# Antibody Fv mutants against a Rhizorhabdus DUF1488 family protein

Target, a DUF1488 family protein from Rhizorhabdus (residues unprefixed): MNHRPAGGIEIFPATAGWATDEDGIRVQGRSAEGPFTVLITRAGLAALVGRDRCELSASMAWTLFERFSAKIAALIEREHAARPASSIRIDYADVERVG

Starting Fv (heavy chain H: and light chain L:, each numbered sequentially): VH: QVQLPESGPRLVKPSETLSLTCSVSGESISSRNRAWTWIRQHPGKGLEWIGNIDHNGNTNYSPSLKTRLTISIDTSKNQFYLRLNSATAADTAVYYCARGRRLGIPEPQPRYYFDVWGQGTTVTVSS VL: DIVMTQSPLSLPVTPGEPASISCRSSQSLQDSEGSDYLDWYLQKPGQSPQLLIYLASLRFSGVPDRFSGSGSGTYFTLKISRVEAEDVGVYYCMQNFQSPYTFGQGTKVEIK

Predicted structure:
Amino acid sequence: MNHRPAGGIEIFPATAGWATDEDGIRVQGRSAEGPFTVLITRAGLAALVGRDRCELSASMAWTLFERFSAKIAALIEREHAARPASSIRIDYADVERVG
Amino acid sequence: QVQLPESGPRLVKPSETLSLTCSVSGESISSRNRAWTWIRQHPGKGLEWIGNIDHNGNTNYSPSLKTRLTISIDTSKNQFYLRLNSATAADTAVYYCARGRRLGIPEPQPRYYFDVWGQGTTVTVSS
Amino acid sequence: DIVMTQSPLSLPVTPGEPASISCRSSQSLQDSEGSDYLDWYLQKPGQSPQLLIYLASLRFSGVPDRFSGSGSGTYFTLKISRVEAEDVGVYYCMQNFQSPYTFGQGTKVEIK
């Protein structure tokens, strides 16, 4: 990608790790307002392919995180623009709300 | 387990209306992010997507069939329907209903993959 | 409409050997984010189709790991690492990139 989205955020995939207490993937980002943390829940990742959390293993959650990296970045940018915060959560409803 | 049995007359005369019912069990037809779909398979040929309907009644039809085609939904009966007017021998096929699961958000146009299929019903259009 | 072309149309196999089926599309099935909207379905003799692979390479729940999908853009491959007798049937690729969704002609896999 050689151009910048209007939201101006950056996600650092190398920081991604499984958050057992939150049942999802936690990753670091940065915007003009500073660093922020993103939690994308397993349920949120499952929604990308029309499934429930119980239909998605943690291994498949990682696969979707990697395969949908651009779509996930767009979701984070939308949430950041709507509610600028140092912590952003992407859950099932946040993904499904588009439909 | 979700099941999608098809039903309807097996023989249709040319120029008459082909009408089929798909009865959905194991899931509410009002579920979000589903496309209740008709797909047919012609004798000795492959599969053809006909169209789908969602829980709100929004339809998407194959352009080749659109002028003759109606897909409808009855949430109280947990059923959806295929109606194809002015049947011809070219409409002879095995008809399947299928459940589409929504792919990818935030896509402006929803896309679906078909994770459950009915057993199929053969319809012959012949005099 | 997007035309989907499978090769080969008939594939005799010996159990335990690998098998490979290709599928070409008349235009790219890849969105701006790199996702490829290509499914693989298997229709066993006397049965309705069943989903094997979606998004070109994601194995559907319950599908054995001997099945794998690969490819991007206009060219896709389904591989069976070691064919079993239960794998016989007709394999179809399908594009769900744009309406109308279209299938390949099918590849009939059968035991030699």

Binding was never measured, and all structures and effects described here were computed by a structure prediction model.

## Mutant 1: H:R34->Y

The H:R34->Y variant was predicted to bind the target worse than the starting sequence. The CDR-H1 arginine had only grazed target G50, yet with tyrosine the model could not place the binder reliably. So faint a contact did not explain the loss. The starting sequence remained the parent.

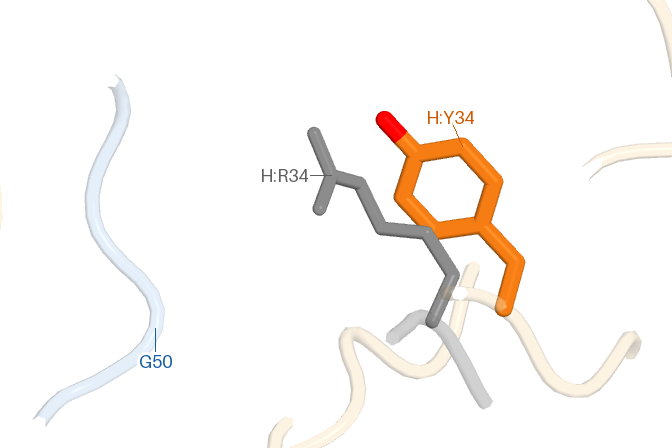
H:R34->Y near target G50, with the old side chain in gray, the new one in orange and target residues in blue. Only one of the repeated predictions is pictured each time, with dashes for its possible hydrogen bonds; the text goes by what most predictions agree on, which may be fewer bonds.

## Mutant 2: H:G104->N, H:P108->G, L:E33->D

The binder with H:G104->N, H:P108->G and L:E33->D was expected to bind far more avidly than the parent sequence. In CDR-H3, H:N104 kept the glycine's backbone hydrogen bond with L48, rested against that residue and added a hydrogen bond to the A47 backbone. Neither residue at H:108 made steady contact. In CDR-L1, the shorter L:D33 gave up the glutamate's contacts with A70 and K71, including a salt bridge to K71.

The pose shifted, bringing H:I105 onto F68 and H:Y113 against V49. Asparagine's amide suited the available backbone, and glycine may have freed the loop, but this mutant could not apportion credit. All three changes were carried forward.

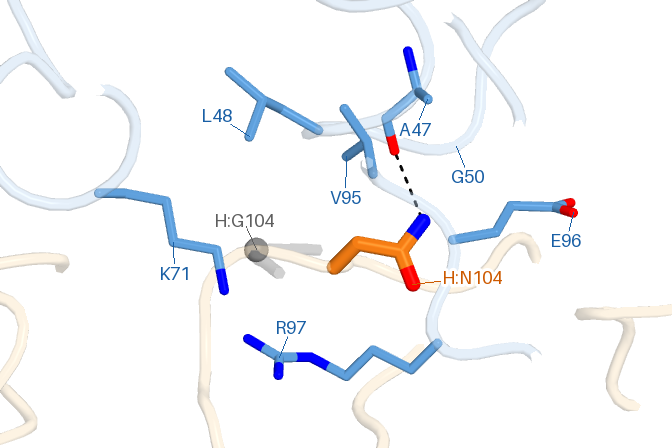
H:G104->N with target A47, L48, G50, K71, V95, E96 and R97.

## Mutant 3: H:L103->K

Our model estimated that H:L103->K greatly diminished binding. The CDR-H3 leucine had lain against V49, and the lysine variant had no dependable placement. Putting a charge against this nonpolar side chain was probably costly. The parent sequence was kept.

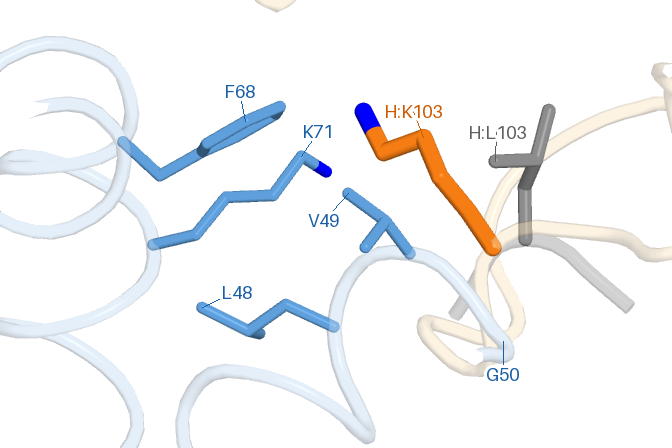
H:L103->K with target L48, V49, G50, F68 and K71.

## Mutant 4: H:L103->V

The main prediction for H:L103->V was that it weakened the interaction. Valine only brushed L48 and V49, H:N104 lost its hydrogen bond to A47, and H:R101 switched its salt bridge from E55 to D52. Together with the lysine result, this suggested that the site needed both a nonpolar side chain and leucine's reach. Leucine stayed.

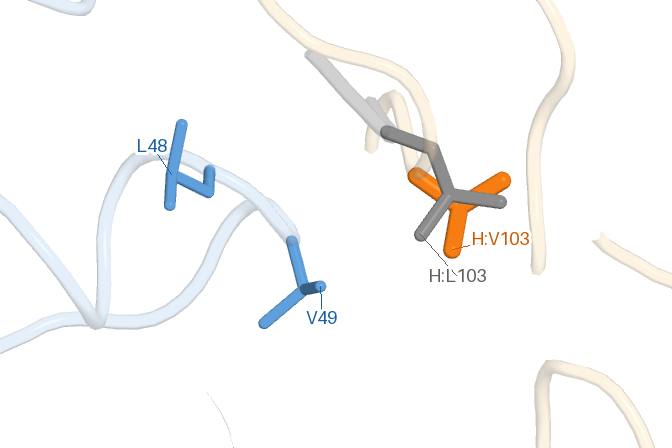
H:L103->V with target L48 and V49.

## Mutant 5: H:Y113->F

The H:Y113->F variant probably bound worse, according to the model. This CDR-H3 tyrosine had leaned on V49 and R51 and hydrogen-bonded to R51 and the V49 backbone. Phenylalanine made neither bond and settled against G50, while H:R101 lost its E55 salt bridge. Since the two residues differ only by a hydroxyl, that group appeared to hold the ring in place. The change was dropped.

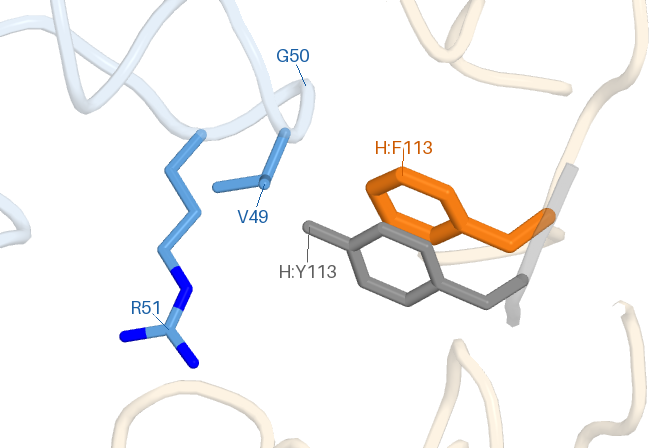
H:Y113->F with target V49, G50 and R51.

## Mutant 6: L:S57->D

Relative to the parent sequence, L:S57->D was predicted to be beneficial. The CDR-L2 serine's hydrogen bond to R67 became a salt bridge, a natural pairing of carboxylate and guanidinium. That gain apparently outweighed the loss of the contacts that H:D115 and L:F60 had made with R51. This mutant became the parent sequence.

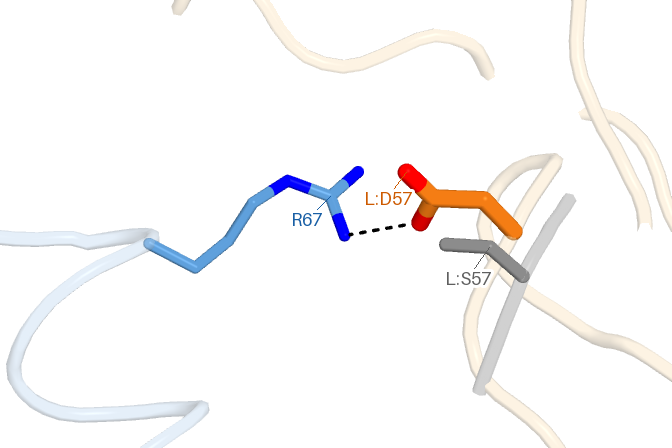
L:S57->D with target R67.

## Mutant 7: H:N104->I, H:G108->P, L:D57->S

The variant with H:N104->I, H:G108->P and L:D57->S was predicted to bind far worse. No trustworthy complex emerged. In the current parent, H:N104 had hydrogen-bonded to the backbones of A47, L48 and R97, the H:G108 backbone had bonded to R97, and L:D57 had paired with R67. The changes removed an amide, stiffened the loop and took away a charge all at once, so their costs could not be separated. None was kept.

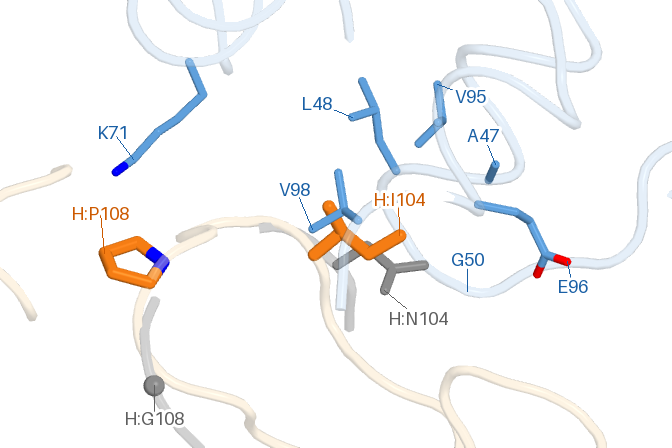
H:N104->I and H:G108->P with target A47, L48, G50, K71, V95, E96 and V98.

## Mutant 8: H:N104->F

The binder with H:N104->F was expected to bind less avidly than the parent sequence. Phenylalanine preserved the backbone bond with L48 and nestled against L48, F68 and K71, but the bonds to A47 and R97 disappeared. The pose moved, breaking the salt bridges from H:R32 to E96 and from H:R101 to E55. Extra nonpolar contact seemed a poor substitute for a compact hydrogen-bonding side chain, and asparagine was retained.

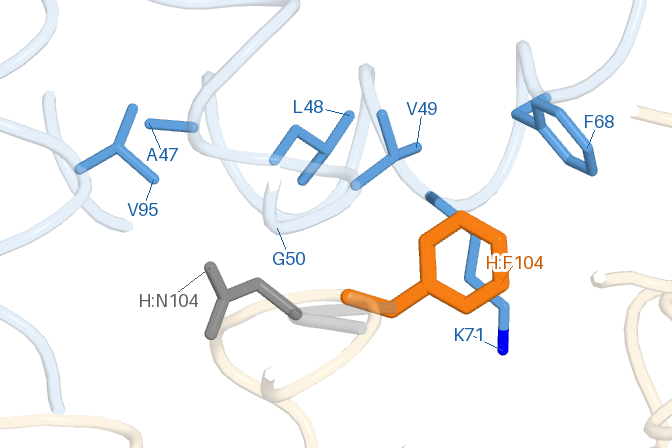
H:N104->F with target A47, L48, V49, G50, F68, K71 and V95.

## Mutant 9: H:G108->P

Our model estimated that H:G108->P sharply diminished binding. Restoring the original proline removed the backbone hydrogen bond to R97 and shifted the pose. L:D33 gained a salt bridge with K71, but H:R32 lost its own with E96, and H:N33 lost a hydrogen bond to Y92. Proline has no backbone NH and restricts loop shape, and either could have mattered. The result suggested that glycine had contributed to the gain in mutant 2, and it was kept.

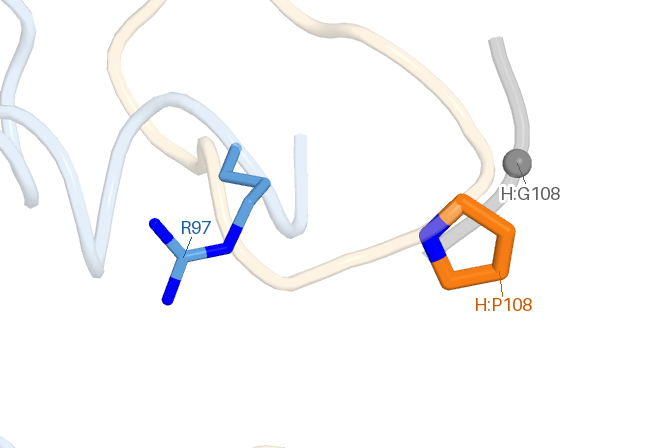
H:G108->P with target R97.

## Mutant 10: H:R101->Y

The notable thing about H:R101->Y was that it greatly weakened the modelled interaction. The CDR-H3 arginine had hydrogen-bonded to the G50 backbone, lain along R51 and formed a salt bridge with E55. With tyrosine, the binder's position became uncertain. A rigid, neutral ring presumably could not serve both the backbone and the acid. The parent sequence stood.

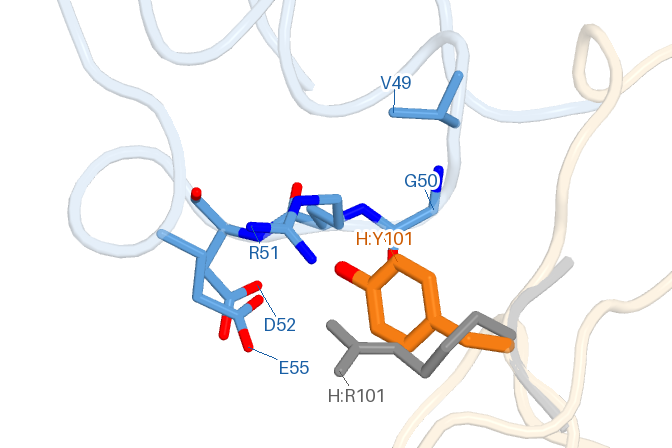
H:R101->Y, overlaid on the parent's pose, with target V49, G50, R51, D52 and E55.

## Mutant 11: L:Y54->R

The L:Y54->R variant probably bound much worse, by the model's estimate. This framework tyrosine had covered V49 along with H:L103 and H:Y113, and its replacement left no convincing bound arrangement. As with lysine at H:103, a positive charge seemed ill suited to V49, and nearby R51 may have added repulsion. Tyrosine stayed.

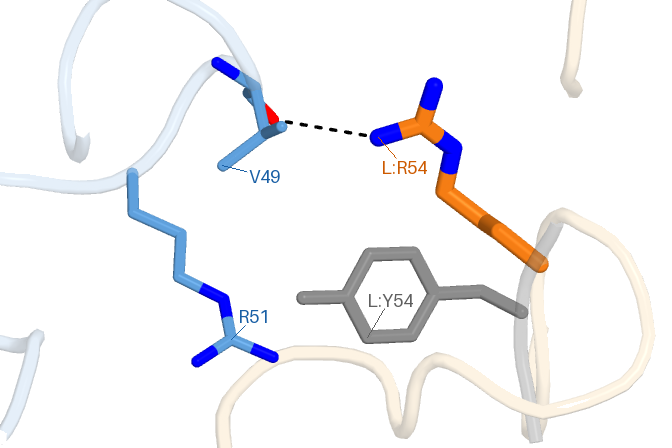
L:Y54->R with target V49 and R51.

## Mutant 12: H:R101->N

Relative to the parent sequence, H:R101->N was predicted to be detrimental. Asparagine merely skimmed V49, G50 and R51, with no link to E55. H:R34 picked up a hydrogen bond to the G50 backbone and H:D115 paired with R51, which may explain why the loss was smaller than with tyrosine. Both substitutions pointed to a need for arginine's length and charge, so it was retained.

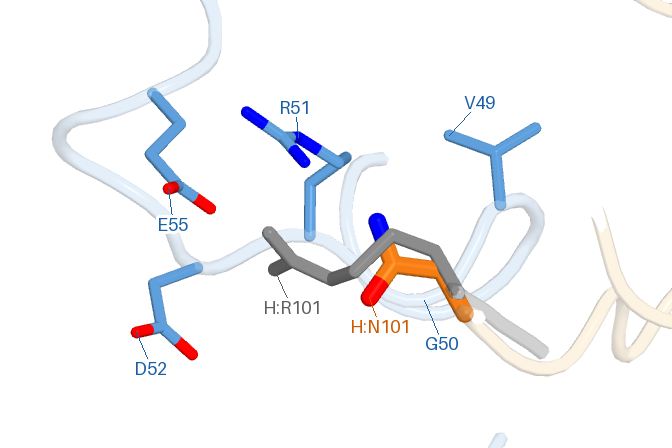
H:R101->N with target V49, G50, R51, D52 and E55.

## Mutant 13: H:E107->F

The H:E107->F variant was predicted to bind the target better. The CDR-H3 glutamate had paired with K71 in the starting design, but by now only grazed R97. Phenylalanine lay against A74, L75, R78 and V98 and made a backbone hydrogen bond with V98. Neighboring H:P106 gained contacts with L48, K71 and V98, although H:I105 left L48.

A nearly idle charge had thus been exchanged for a ring on a largely nonpolar helical patch, which plausibly accounted for the gain. This mutant became the parent sequence.

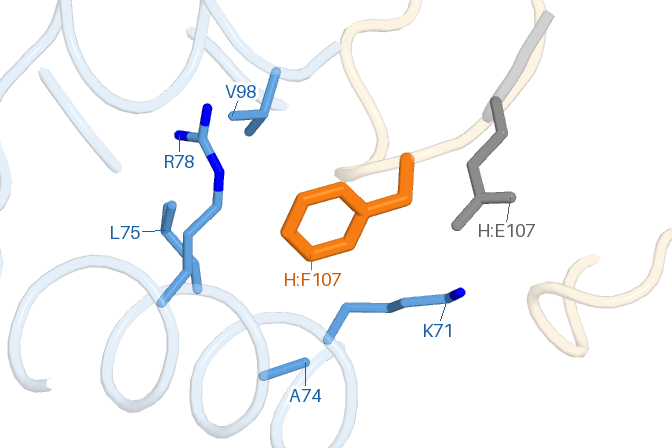
H:E107->F, with the old binder overlaid on the new pose, beside target K71, A74, L75, R78 and V98.

## Mutant 14: H:Y113->V, L:Y54->G, L:L58->V

The binder with H:Y113->V, L:Y54->G and L:L58->V was expected to bind far less avidly than the parent sequence. The model could not settle on a complex. Both tyrosines had contacted V49, with H:Y113 also bonding to its backbone, whereas L:L58 in CDR-L2 had only brushed T63, L64 and R67. Stripping two rings from V49 was the likeliest cause, though no change was isolated. All three were discarded.

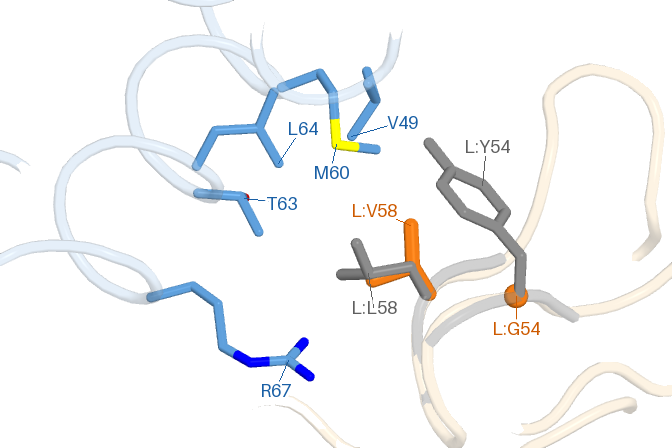
L:L58->V and L:Y54->G, overlaid on the parent's pose, with target V49, M60, T63, L64 and R67.

## Mutant 15: L:S32->Y

Our model estimated that L:S32->Y greatly diminished binding. Neither side chain at this CDR-L1 position touched the target steadily, so direct contacts offered no explanation. However, H:P106 lost contact with L48 and V98, and H:F107 with A74, hinting that the larger residue disturbed CDR-H3 indirectly. Serine stayed.

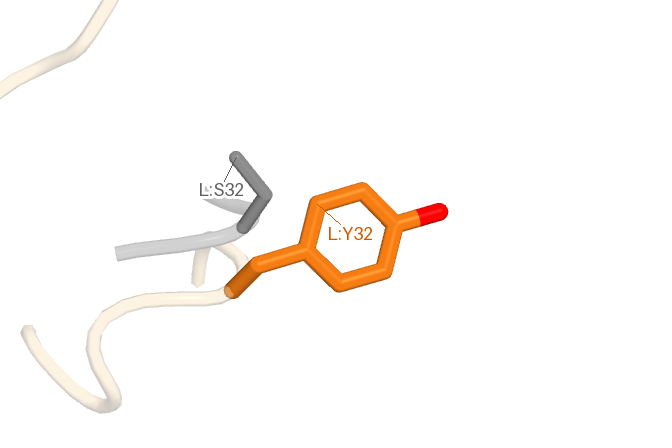
L:S32->Y, with no target residue close enough to be drawn.

## Mutant 16: H:L103->P, H:F107->K, L:D33->N

The upshot of H:L103->P, H:F107->K and L:D33->N was a much weaker predicted interaction. No reliable binding mode was found. The replaced residues had contacted V49, the patch around L75, and K71, respectively. Proline could have distorted CDR-H3, and lysine put a positive charge where a ring had met R78, but blame could not be assigned. The parent sequence was kept.

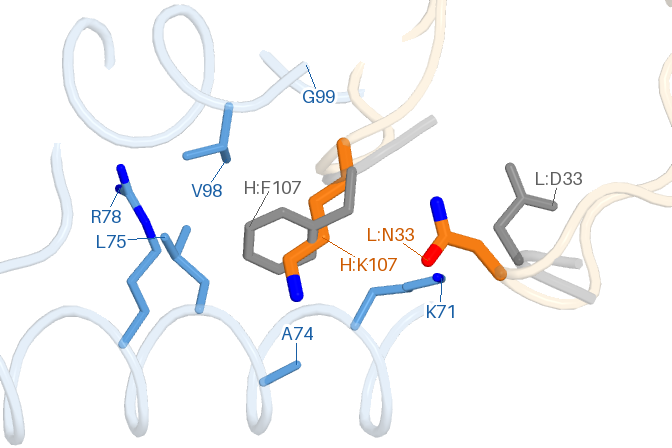
H:F107->K and L:D33->N, overlaid on the parent's pose, with target K71, A74, L75, R78, V98 and G99.

## Mutant 17: H:L103->Y, L:D33->G, L:D57->S

The variant with H:L103->Y, L:D33->G and L:D57->S probably bound far worse, the model indicated. The pose shifted, the three positions lost their respective contacts with V49, K71 and R67, and H:N104 came off L48. Tyrosine may have been too bulky for leucine's place, but the removal of two acids confounded that reading. None of the changes was adopted.

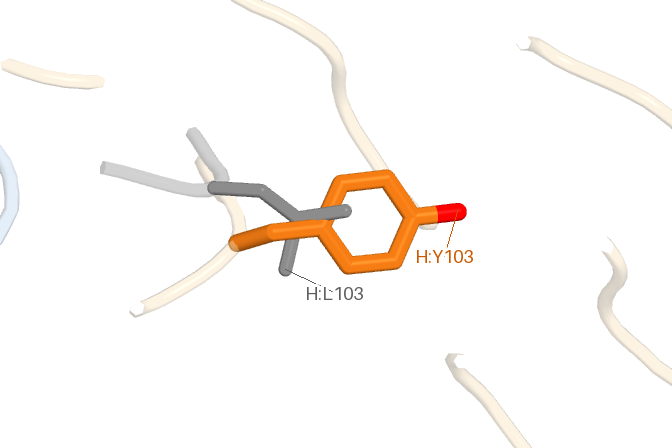
H:L103->Y, with the old binder overlaid on the new pose and no target residue close enough to be drawn.

## Final design

Mutant 13 was the best overall, carrying H:G104->N, H:E107->F, H:P108->G, L:E33->D and L:S57->D. It was predicted to bind far better than the starting design, and its interface was modelled with confidence.

Final sequence: VH: QVQLPESGPRLVKPSETLSLTCSVSGESISSRNRAWTWIRQHPGKGLEWIGNIDHNGNTNYSPSLKTRLTISIDTSKNQFYLRLNSATAADTAVYYCARGRRLNIPFGQPRYYFDVWGQGTTVTVSS VL: DIVMTQSPLSLPVTPGEPASISCRSSQSLQDSDGSDYLDWYLQKPGQSPQLLIYLADLRFSGVPDRFSGSGSGTYFTLKISRVEAEDVGVYYCMQNFQSPYTFGQGTKVEIK

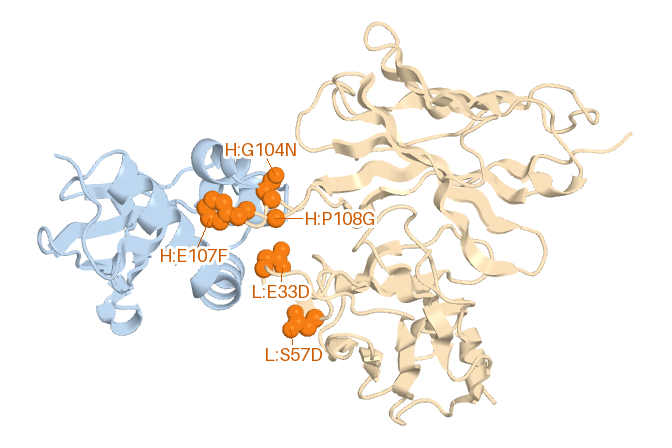
The final complex, with the target in pale blue, the binder in pale orange and side chains that differ from the start as orange spheres.

## What the predictions favored

The predictions favored nonpolar cover for target V49, supplied by H:L103, H:Y113 and L:Y54, together with hydrogen bonds to the backbone from A47 to G50. Those bonds came from the CDR-H3 main chain, a compact amide at H:104, the hydroxyl of H:Y113 and arginine at H:101. On the neighboring surface, the model preferred an aromatic ring at H:107 against A74, L75, R78 and V98, with H:I105 and L:L55 on F68 and flexible glycine at H:108.

Charges were favored where they had a partner: H:R101 with E55 and L:D57 with R67. H:R32 and H:N33 held E96 in the final model, though neither was varied. A salt bridge to K71 appeared dispensable.

The predictions argued against positive charges beside V49, shortening H:L103, removing the H:Y113 hydroxyl, neutralizing H:R101, a ring at H:104 and proline at H:108. Tyrosine was also disfavored at H:34 and L:32, so positions with little or no target contact were not necessarily free to change.